# Substitutions in an antibody Fv against a DUF493 domain-containing protein

The target, a DUF493 domain-containing protein from Bacteroidota: MQKENKDPYSNLKTRLAETNDWPSQYLYKFIYLSNPSNIEKLKDIFKPTDAKFNIKNSKNNKYTSVSVRITAKNPDLVIRYYKKVNEQIENVILL

The starting Fv: VH: EVTLKESGPALVKPTQTLTLTCTFSGFSDSIGDMTLGWIRQPPGKALEWLANILRFVLPFYNPSLKNRLTISKDTSKNQVVLTMTNMDPVDTATYYCARIEELYLDVWGQGTMVTVSS VL: DIQMTQSPSSLSASVGDRVTITCLASEDILAFLAWYQQKPGKAPKLLIYAADDLQSGVPSRFSGSGSGTDYTLTISSLQPEDFATYYCQQILSYPWTFGGGTKVEIK

Co-folded model of the target and the binder:
């Protein structure tokens, strides 16, 4: 869980629009304390997309790192999925 | 091989704005796919985290620096830029950039010493 | 903010000694903790991630342990190249915070 609850997405839409042509490939990286249900939650969240997942676990399976690559139509879609993940997965760290 | 190098002024006067650049070189496709952070260390003191910038543009800042920080990427130059306003002698430190891989600072630049003095 | 308290602030030990450094978090950090080694005039180097996972290329004499608020870095048999300052870092929540450091001096 991100402790900072300010809108971390302030200006993100503008920054994404300025730095990318759209549609674009977008790579999310999520890290959380290993919990088998979290990967299923991520798969459900990204089900409407062309998501490709790469899942890595720490040596003792304490942490799970999930990379999710999607084709995003626009910056709003990128932000929408950040918000969905942060709402549904406890103690998720965004990278 | 990934390498990071910090550049910027060695001496800054109080109240001025510091601009630091971190330049990436290596075999990876683009700095846009990397998360990078800035950390500083006053002489003889502990490390202090300043800011991260995620893939391209999502930034996180140390709130103790009260909106003095701005971080951005320039993917065409393989650079991350940190701007810090209203410099003060207490900001004298070595400034490092680092790559964040799986939450950890696995590659560090050599650091650049910034002295804030009249 | 999560405060990281590191102890001792310094220690002296002989080559071959077992060295233990502790790091206390002000709240449960769920093993989101890293250890770094810093030699004078150099940038820090990652040793341990996820509290107990050894970074590639780091000698096996280094190990990490702990959970909740209490974490430990151990050097099982101190070598001359291990004199350095060691830092822990929590990465559970922003702002990311470091411990105050432990300076290890070789007798």
């Amino acid at each position: 869980m991100q402790k900072e609850n300010k809108d971390p997405y302030s200006n993100l839409k503008t920054r994404l629009a300025e730095t990318n042509d759209w549609p674009s490939q977008y790579l999310y990286k999520f890290i959380y304390l290993s919990n088998p249900s979290n990967i299923e939650k991520l798969k459900d969240i990204f089900k409407p997309t062309d998501a490709k997942f790469n899942i890595k676990n720490s040596k003792n399976n304490k942490y799970t790192s999930v990379s999710v690559r999607i084709t995003a139509k626009n910056p709003d879609l990128v932000i929408r999925y950040y918000k969905k993940v942060n709402e549904q997965i406890e103690n998720v760290i965004l990278l | 091989e990934v390498t990071l190098k910090e550049s910027g002024p060695a001496l800054v006067k109080p109240t001025q704005t510091l601009t630091l650049t971190c330049t990436f070189s290596g075999f990876s496709d683009s700095i846009g796919d990397m998360t990078l952070g800035w950390i500083r260390q006053p002489p003889g003191k502990a490390l202090e985290w300043l800011a991260n910038i995620l893939r391209f543009v999502l930034p996180f800042y140390n709130p103790s620096l009260k909106n003095r920080l701005t971080i951005s990427k320039d993917t065409s130059k393989n650079q991350v830029v940190l701007t810090m306003t209203n410099m003060d002698p207490v900001d004298t430190a070595t400034y490092y950039c680092a790559r964040i891989e799986e939450l950890y600072l696995d590659v560090w630049g050599q650091g650049t010493m910034v002295t804030v003095s009249s | 903010d999560i405060q990281m308290t590191q102890s001792p602030s310094s220690l002296s030990a002989s080559v071959g000694d077992r060295v233990t450094i502790t790091c206390l978090a002000s709240e449960d950090i769920l093993a989101f903790l890293a250890w770094y080694q810093q030699k004078p005039g150099k940038a820090p180097k990652l040793l341990i991630y996820a509290a107990d996972d050894l970074q590639s290329g780091v000698p096996s004499r280094f190990s990490g342990s702990g959970s909740g608020t209490d974490y430990t870095l151990t050097i099982s048999s101190l070598q001359p190249e291990d004199f350095a300052t060691y830092y822990c870092q929590q990465i559970l929540s922003y702002p990311w915070t470091f411990g105050g450091g432990t300076k290890v001096e070789i007798k």

Numbering runs sequentially along each chain, with no antibody scheme. The structures and the effects on binding all came from computational prediction, and none was measured.

In the starting model, heavy-chain CDR-H2 lay against target Y9, L12, R15 and Y82, all in helices, and reached the target's terminal L94 and L95. Heavy-chain L103 and light-chain F32 met a hydrophobic patch around target I31, L33, Y63 and I93, while light-chain CDR-L2 faced target K59 and K62. Each mutant was built on the running best, initially this Fv.

## Heavy-chain G32D

With heavy-chain G32D, the binder was predicted to bind no differently. Neither residue made a steady target contact from this CDR-H1 position. The backbone hydrogen bonds from heavy-chain V57 and I71 to target R15 disappeared at no apparent cost. The starting design stayed the running best.

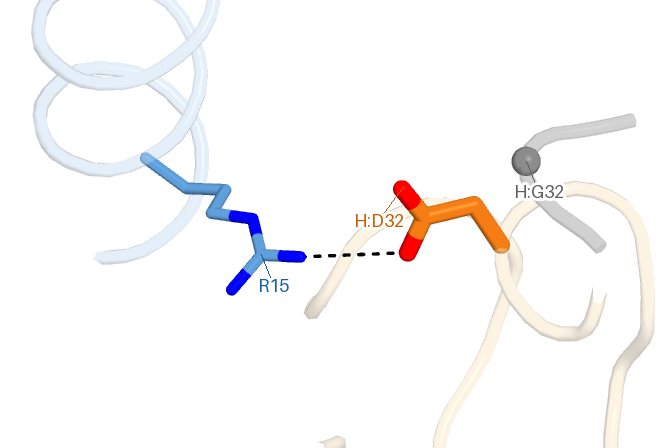
Heavy-chain G32D and target R15, with the old side chain gray, the new one orange and the target blue. Only one of the repeated predictions is pictured each time, with dashes for its possible hydrogen bonds; the text counts only contacts that most of the models share.

## Heavy-chain T35L/P59A/Y104W

The heavy-chain T35L/P59A/Y104W mutant gained predicted affinity and became the running best. Heavy-chain T35 had only grazed target L95, whereas leucine packed against it. In CDR-H3, tryptophan turned a glancing contact with target Y63 into packing plus a hydrogen bond. In CDR-H2, alanine gave up proline's contact with target R15 and just brushed P8. The two larger side chains plausibly filled space at the interface, though this mutant alone could not apportion the credit.

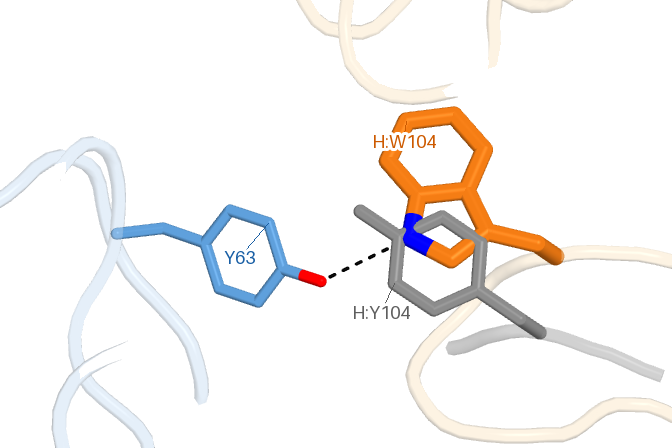
Heavy-chain Y104W and target Y63.

## Heavy-chain L54Y/F56M

What heavy-chain L54Y/F56M did, basically, was reduce predicted binding, and it was dropped. Within CDR-H2, tyrosine kept leucine's contact with target L95, but methionine found no steady partner where phenylalanine had rested on target Y26 and L27. Losing that flat aromatic surface was a likely cause, although the tyrosine may have contributed.

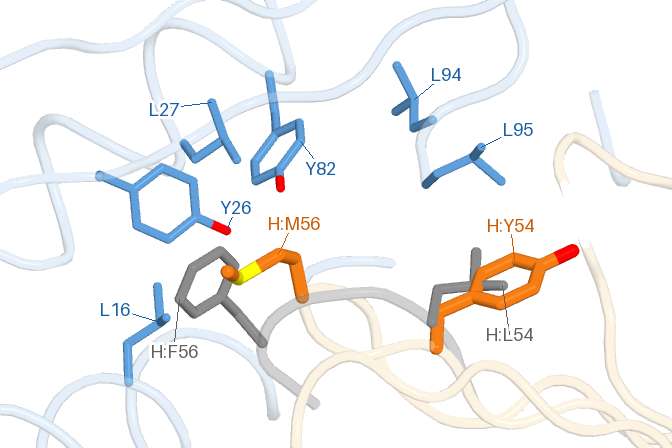
Heavy-chain L54Y/F56M with target Y26, L27, L94 and L95.

## Light-chain D53S

Given light-chain D53S, the mutant was expected to equal the running best, and it was not kept. The CDR-L2 aspartate had formed a salt bridge with target K62, while serine only skimmed target N60. Light-chain D52 also paired with that lysine, which may have made a second acid dispensable.

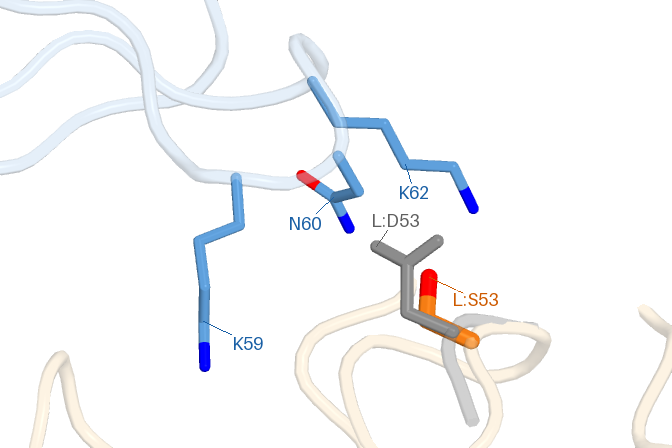
Light-chain D53S with target K59, N60 and K62.

## Light-chain D52N

The modelled interaction of the light-chain D52N mutant kept the strength of the running best, which stayed in place. A salt bridge to target K62 became a hydrogen bond. With light-chain D53 still supplying a charge, a neutral amide of similar size was apparently enough.

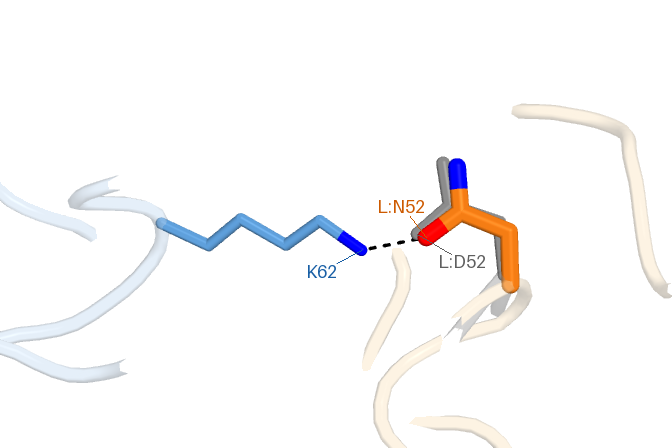
Light-chain D52N and target K62.

## Heavy-chain L103P and light-chain I91V

With heavy-chain L103P and light-chain I91V, binding was predicted to stay about the same, so neither was carried forward. In CDR-H3, proline retained leucine's contacts with target I31 and I93 but lost L95, while neighbouring heavy-chain E102 gained a salt bridge to target K29. These changes may have offset each other. In CDR-L3, isoleucine and valine alike scarcely reached target I93.

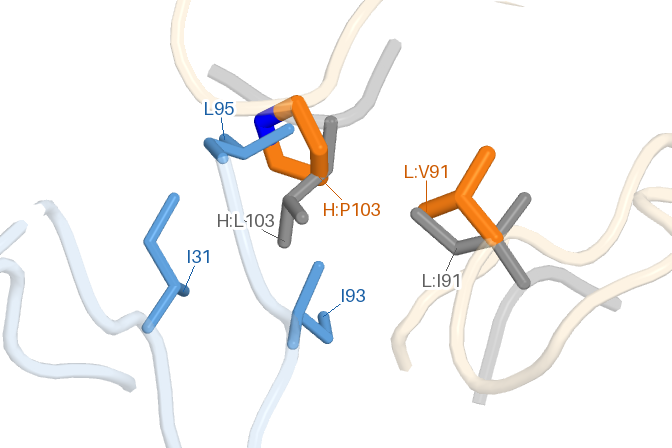
Heavy-chain L103P and light-chain I91V with target I31, I93 and L95.

## Light-chain F32Y/D53R

The light-chain F32Y/D53R mutant lost a great deal of predicted affinity and was discarded. Phenylalanine had sat against target L33, Y63 and I93, and aspartate had paired with target K62. The mutant could not be placed reliably on the target, so its contacts were unknown. A hydroxyl in a greasy patch and a positive charge beside lysines were both reasonable suspects.

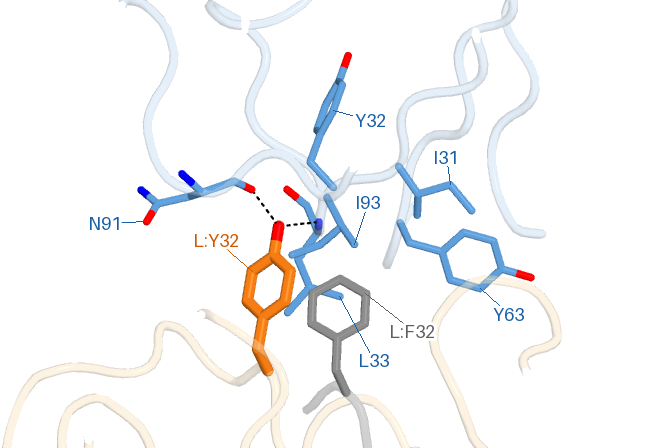
Light-chain F32Y with target I31, L33, Y63 and I93.

## Light-chain A50Q

Light-chain A50Q essentially left computed binding as it was and was not adopted. Alanine had used its backbone to hydrogen-bond to target K62, whereas glutamine lay against target K62 and Y63. This CDR-L2 position seemed to have room for a longer side chain without rewarding it.

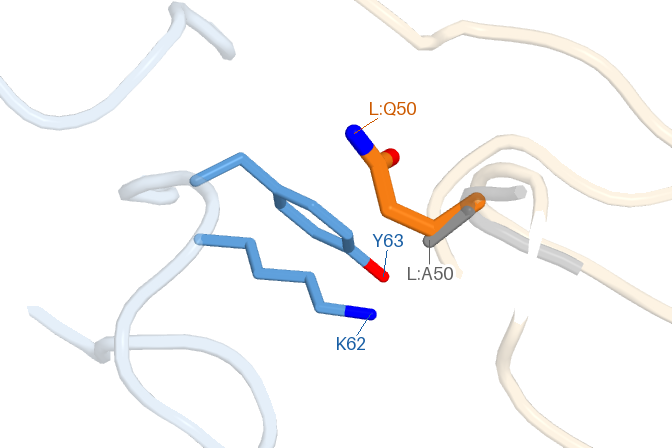
Light-chain A50Q with target K62 and Y63.

## Heavy-chain L35S and light-chain F32P

Given heavy-chain L35S and light-chain F32P, the mutant was expected to fall far short of the running best, and it was dropped. Serine hardly reached target L95, where leucine had packed. Proline kept target Y63 but lost the phenylalanine's contacts with target L33 and I93. Stripping hydrophobic surface from two places at once probably explained the large loss.

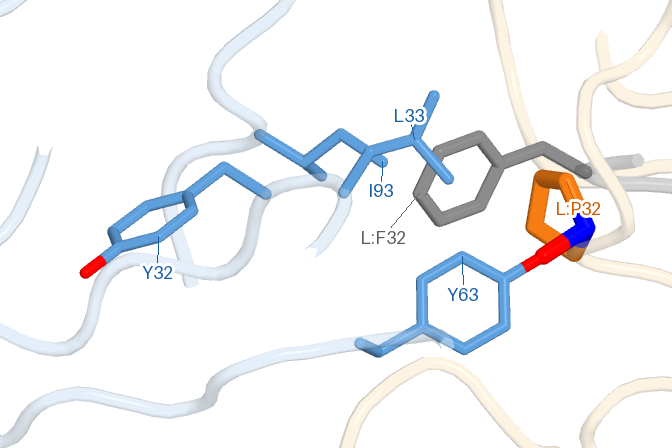
Light-chain F32P with target Y32, L33, Y63 and I93.

## Heavy-chain W104Y

The modelled interaction of the heavy-chain W104Y mutant lost strength against the running best. Tyrosine still leaned on target Y63 but lacked tryptophan's hydrogen bond to it. This reversion isolated one part of the earlier triple substitution and supported keeping tryptophan. The broader ring may have mattered as much as the hydrogen bond, which had also vanished in the light-chain D53S mutant without penalty.

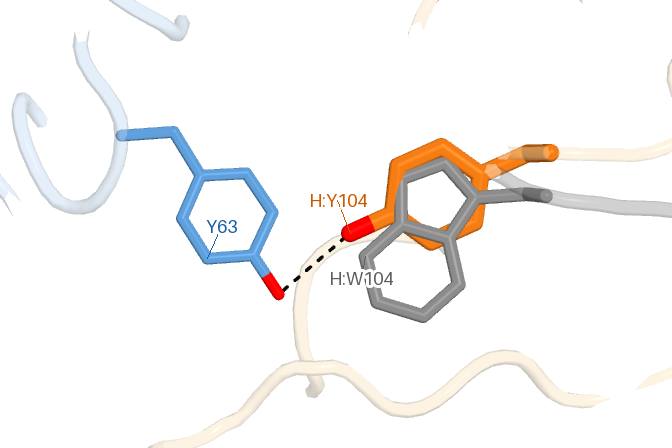
Heavy-chain W104Y and target Y63.

## Light-chain Y49D/D52Y/D53W

With light-chain Y49D/D52Y/D53W, the binder was predicted to bind worse, and the set was rejected. The framework substitution at position 49 removed a faint contact with target K59. In CDR-L2, the new tyrosine only grazed target K62 and the tryptophan settled on target N60, leaving no salt bridge to K62. Either aspartate had been expendable alone, so losing both was a plausible cause, as was the added bulk.

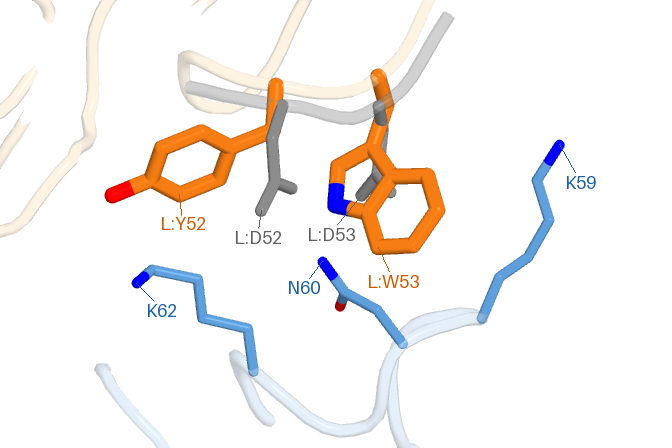
Light-chain D52Y/D53W with target K59, N60 and K62.

## Light-chain A31V

The light-chain A31V mutant gained predicted affinity and became the running best. Alanine had made no steady contact from CDR-L1, but valine reached target K62, presumably using the hydrocarbon stretch of the lysine as a packing surface. Heavy-chain R55 and E102 also picked up packing against target K29 and Y63, respectively, so some of the benefit may have been indirect.

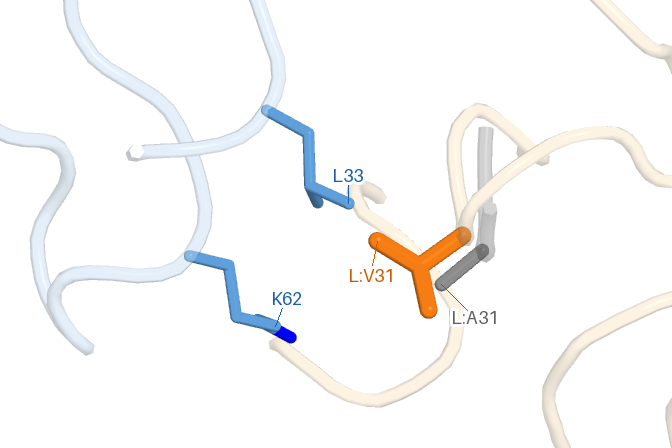
Light-chain A31V with target L33 and K62.

## Heavy-chain R55N and light-chain D52M/D53F

What heavy-chain R55N with light-chain D52M/D53F did was sharply reduce predicted binding, and none was kept. The CDR-H2 arginine had lain against target L27, K29 and L95, despite sharing K29's charge. Asparagine instead touched target Y26 and hydrogen-bonded to the L27 backbone. On the light chain, methionine brushed target K62 and phenylalanine rested on N60, again leaving that lysine without its salt bridges. Any relief from charge repulsion was apparently outweighed.

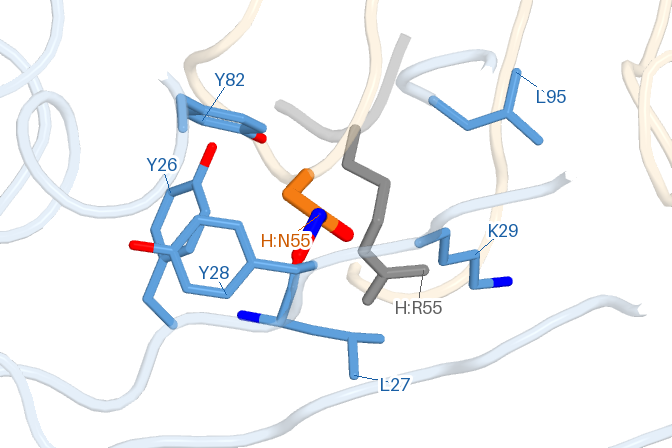
Heavy-chain R55N with target Y26, L27, K29 and L95.

## Heavy-chain L103F and light-chain L30Q

Given heavy-chain L103F and light-chain L30Q, the mutant was expected to fall short of the running best and was set aside. Phenylalanine kept target I31 and L95 but traded I93 for Y63, which lost its hydrogen bond with heavy-chain W104. In CDR-L1, glutamine held target L33 but lost N91. Crowding by the ring or thinner light-chain packing could each have been responsible.

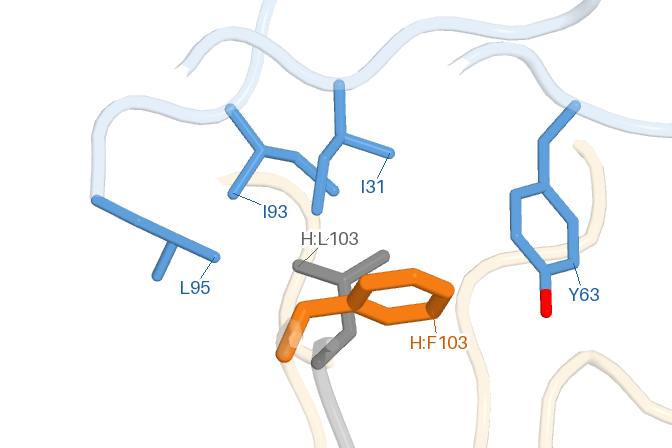
Heavy-chain L103F with target I31, Y63, I93 and L95.

## Heavy-chain L35V/L103P

The modelled interaction of the heavy-chain L35V/L103P mutant gained strength, making it the running best. Valine still packed against target L95, and proline covered target I31, I93 and L95 as leucine had, while adding Y63. Heavy-chain E102 shifted its packing from target Y63 to K29, and heavy-chain L54 and L58 gained target L94 and Y9, respectively. Two compact side chains may have let the surfaces fit more closely. Proline had been neutral in different company earlier, so it could not take the credit alone.

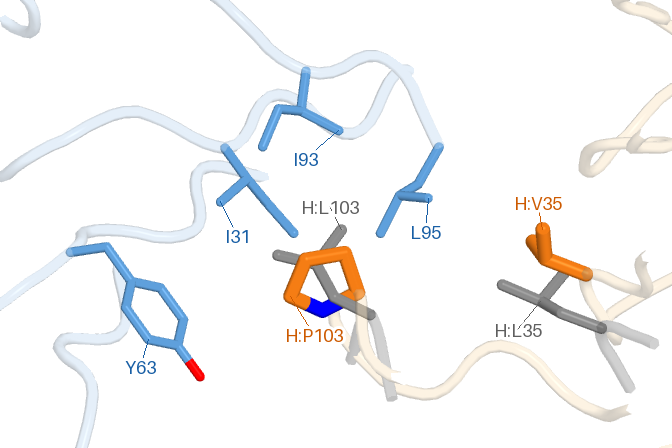
Heavy-chain L35V/L103P with target I31, Y63, I93 and L95.

## Heavy-chain L54R and light-chain F32S/D52E

With heavy-chain L54R and light-chain F32S/D52E, the binder was predicted to bind worse, and the running best stood. The Fv shifted on the target. Arginine exchanged leucine's packing on target L94 and L95 for hydrogen bonds to target Y26 and the backbones of L27 and L95. Serine merely grazed target Y63, where phenylalanine had also covered I31, Y32, L33 and I93. Glutamate preserved the salt bridge to target K62. The new polar contacts seemingly could not repay the lost hydrophobic ones.

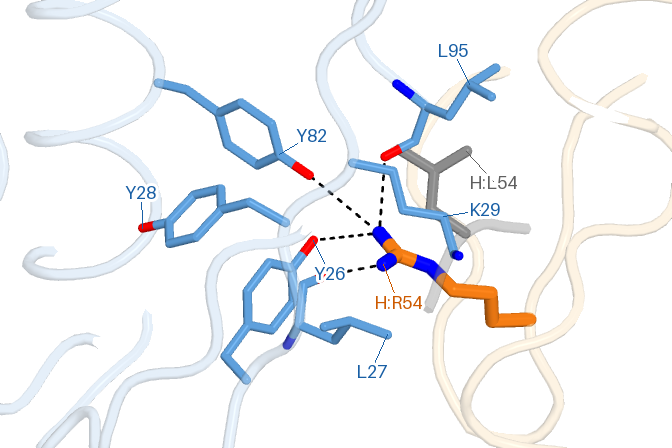
Heavy-chain L54R with target Y26, L27 and L95, the old binder laid onto the new pose.

## Heavy-chain G32D/V57G

The heavy-chain G32D/V57G mutant kept about the same predicted affinity and was not carried forward. This time aspartate formed a salt bridge with target R15. Glycine lost valine's packing and backbone hydrogen bond to that arginine and only skimmed target N11 and L12. One way of holding R15 may simply have replaced another.

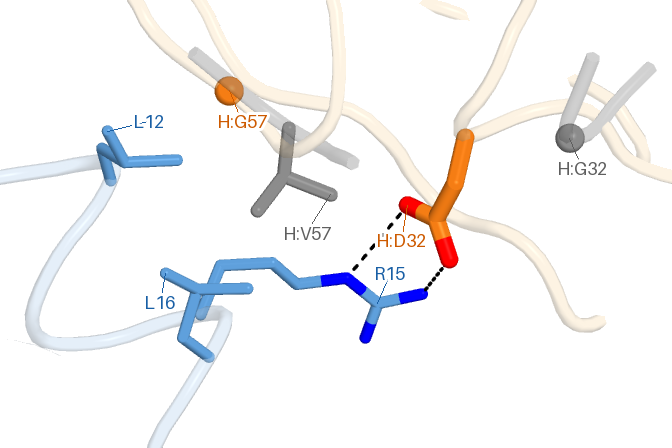
Heavy-chain G32D/V57G with target L12, R15 and L16.

## The final design

The overall best was the running best produced by heavy-chain L35V/L103P: VH: EVTLKESGPALVKPTQTLTLTCTFSGFSDSIGDMVLGWIRQPPGKALEWLANILRFVLAFYNPSLKNRLTISKDTSKNQVVLTMTNMDPVDTATYYCARIEEPWLDVWGQGTMVTVSS VL: DIQMTQSPSSLSASVGDRVTITCLASEDILVFLAWYQQKPGKAPKLLIYAADDLQSGVPSRFSGSGSGTDYTLTISSLQPEDFATYYCQQILSYPWTFGGGTKVEIK

Relative to the start, it carried heavy-chain T35V/P59A/L103P/Y104W and light-chain A31V. It was predicted to bind far better, with a confidently modelled interface.

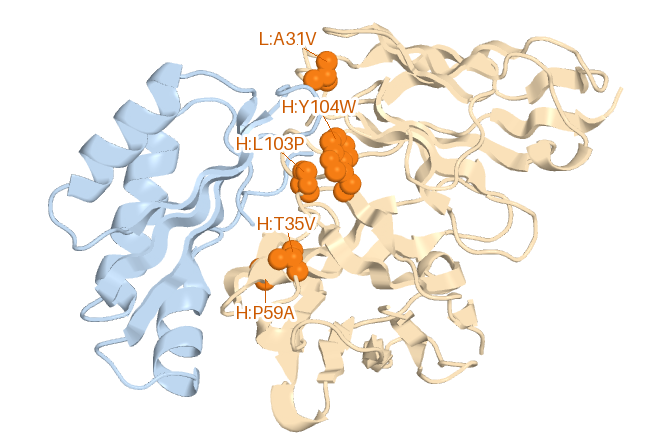
The final complex, with the target pale blue, the binder pale orange and side chains that differ from the start as orange spheres.

## What this target wants from a binder

The predictions favored close hydrophobic coverage of target I31, L33, Y63, I93 and L95. That meant tryptophan at heavy-chain 104, phenylalanine at light-chain 32, and the compact pairing of heavy-chain V35 and P103. In CDR-H2, heavy-chain L54, F56 and L58 extended the nonpolar surface to the target's C-terminus, Y26 and L27, and helices, although L58 was never varied.

Around target K62, they favored valine at light-chain 31 and at least one acid at light-chain 52 or 53. Light-chain V31 and heavy-chain W104 had the cleanest support, since each was tested alone.

The changes to avoid were replacing both CDR-L2 acids with bulky uncharged residues, giving up the phenylalanines at light-chain 32 or heavy-chain 56, enlarging heavy-chain 103 to an aromatic, and putting polar side chains at heavy-chain 35 or 54 or light-chain 30. Each appeared only alongside other substitutions, so its share of the predicted loss remained an inference.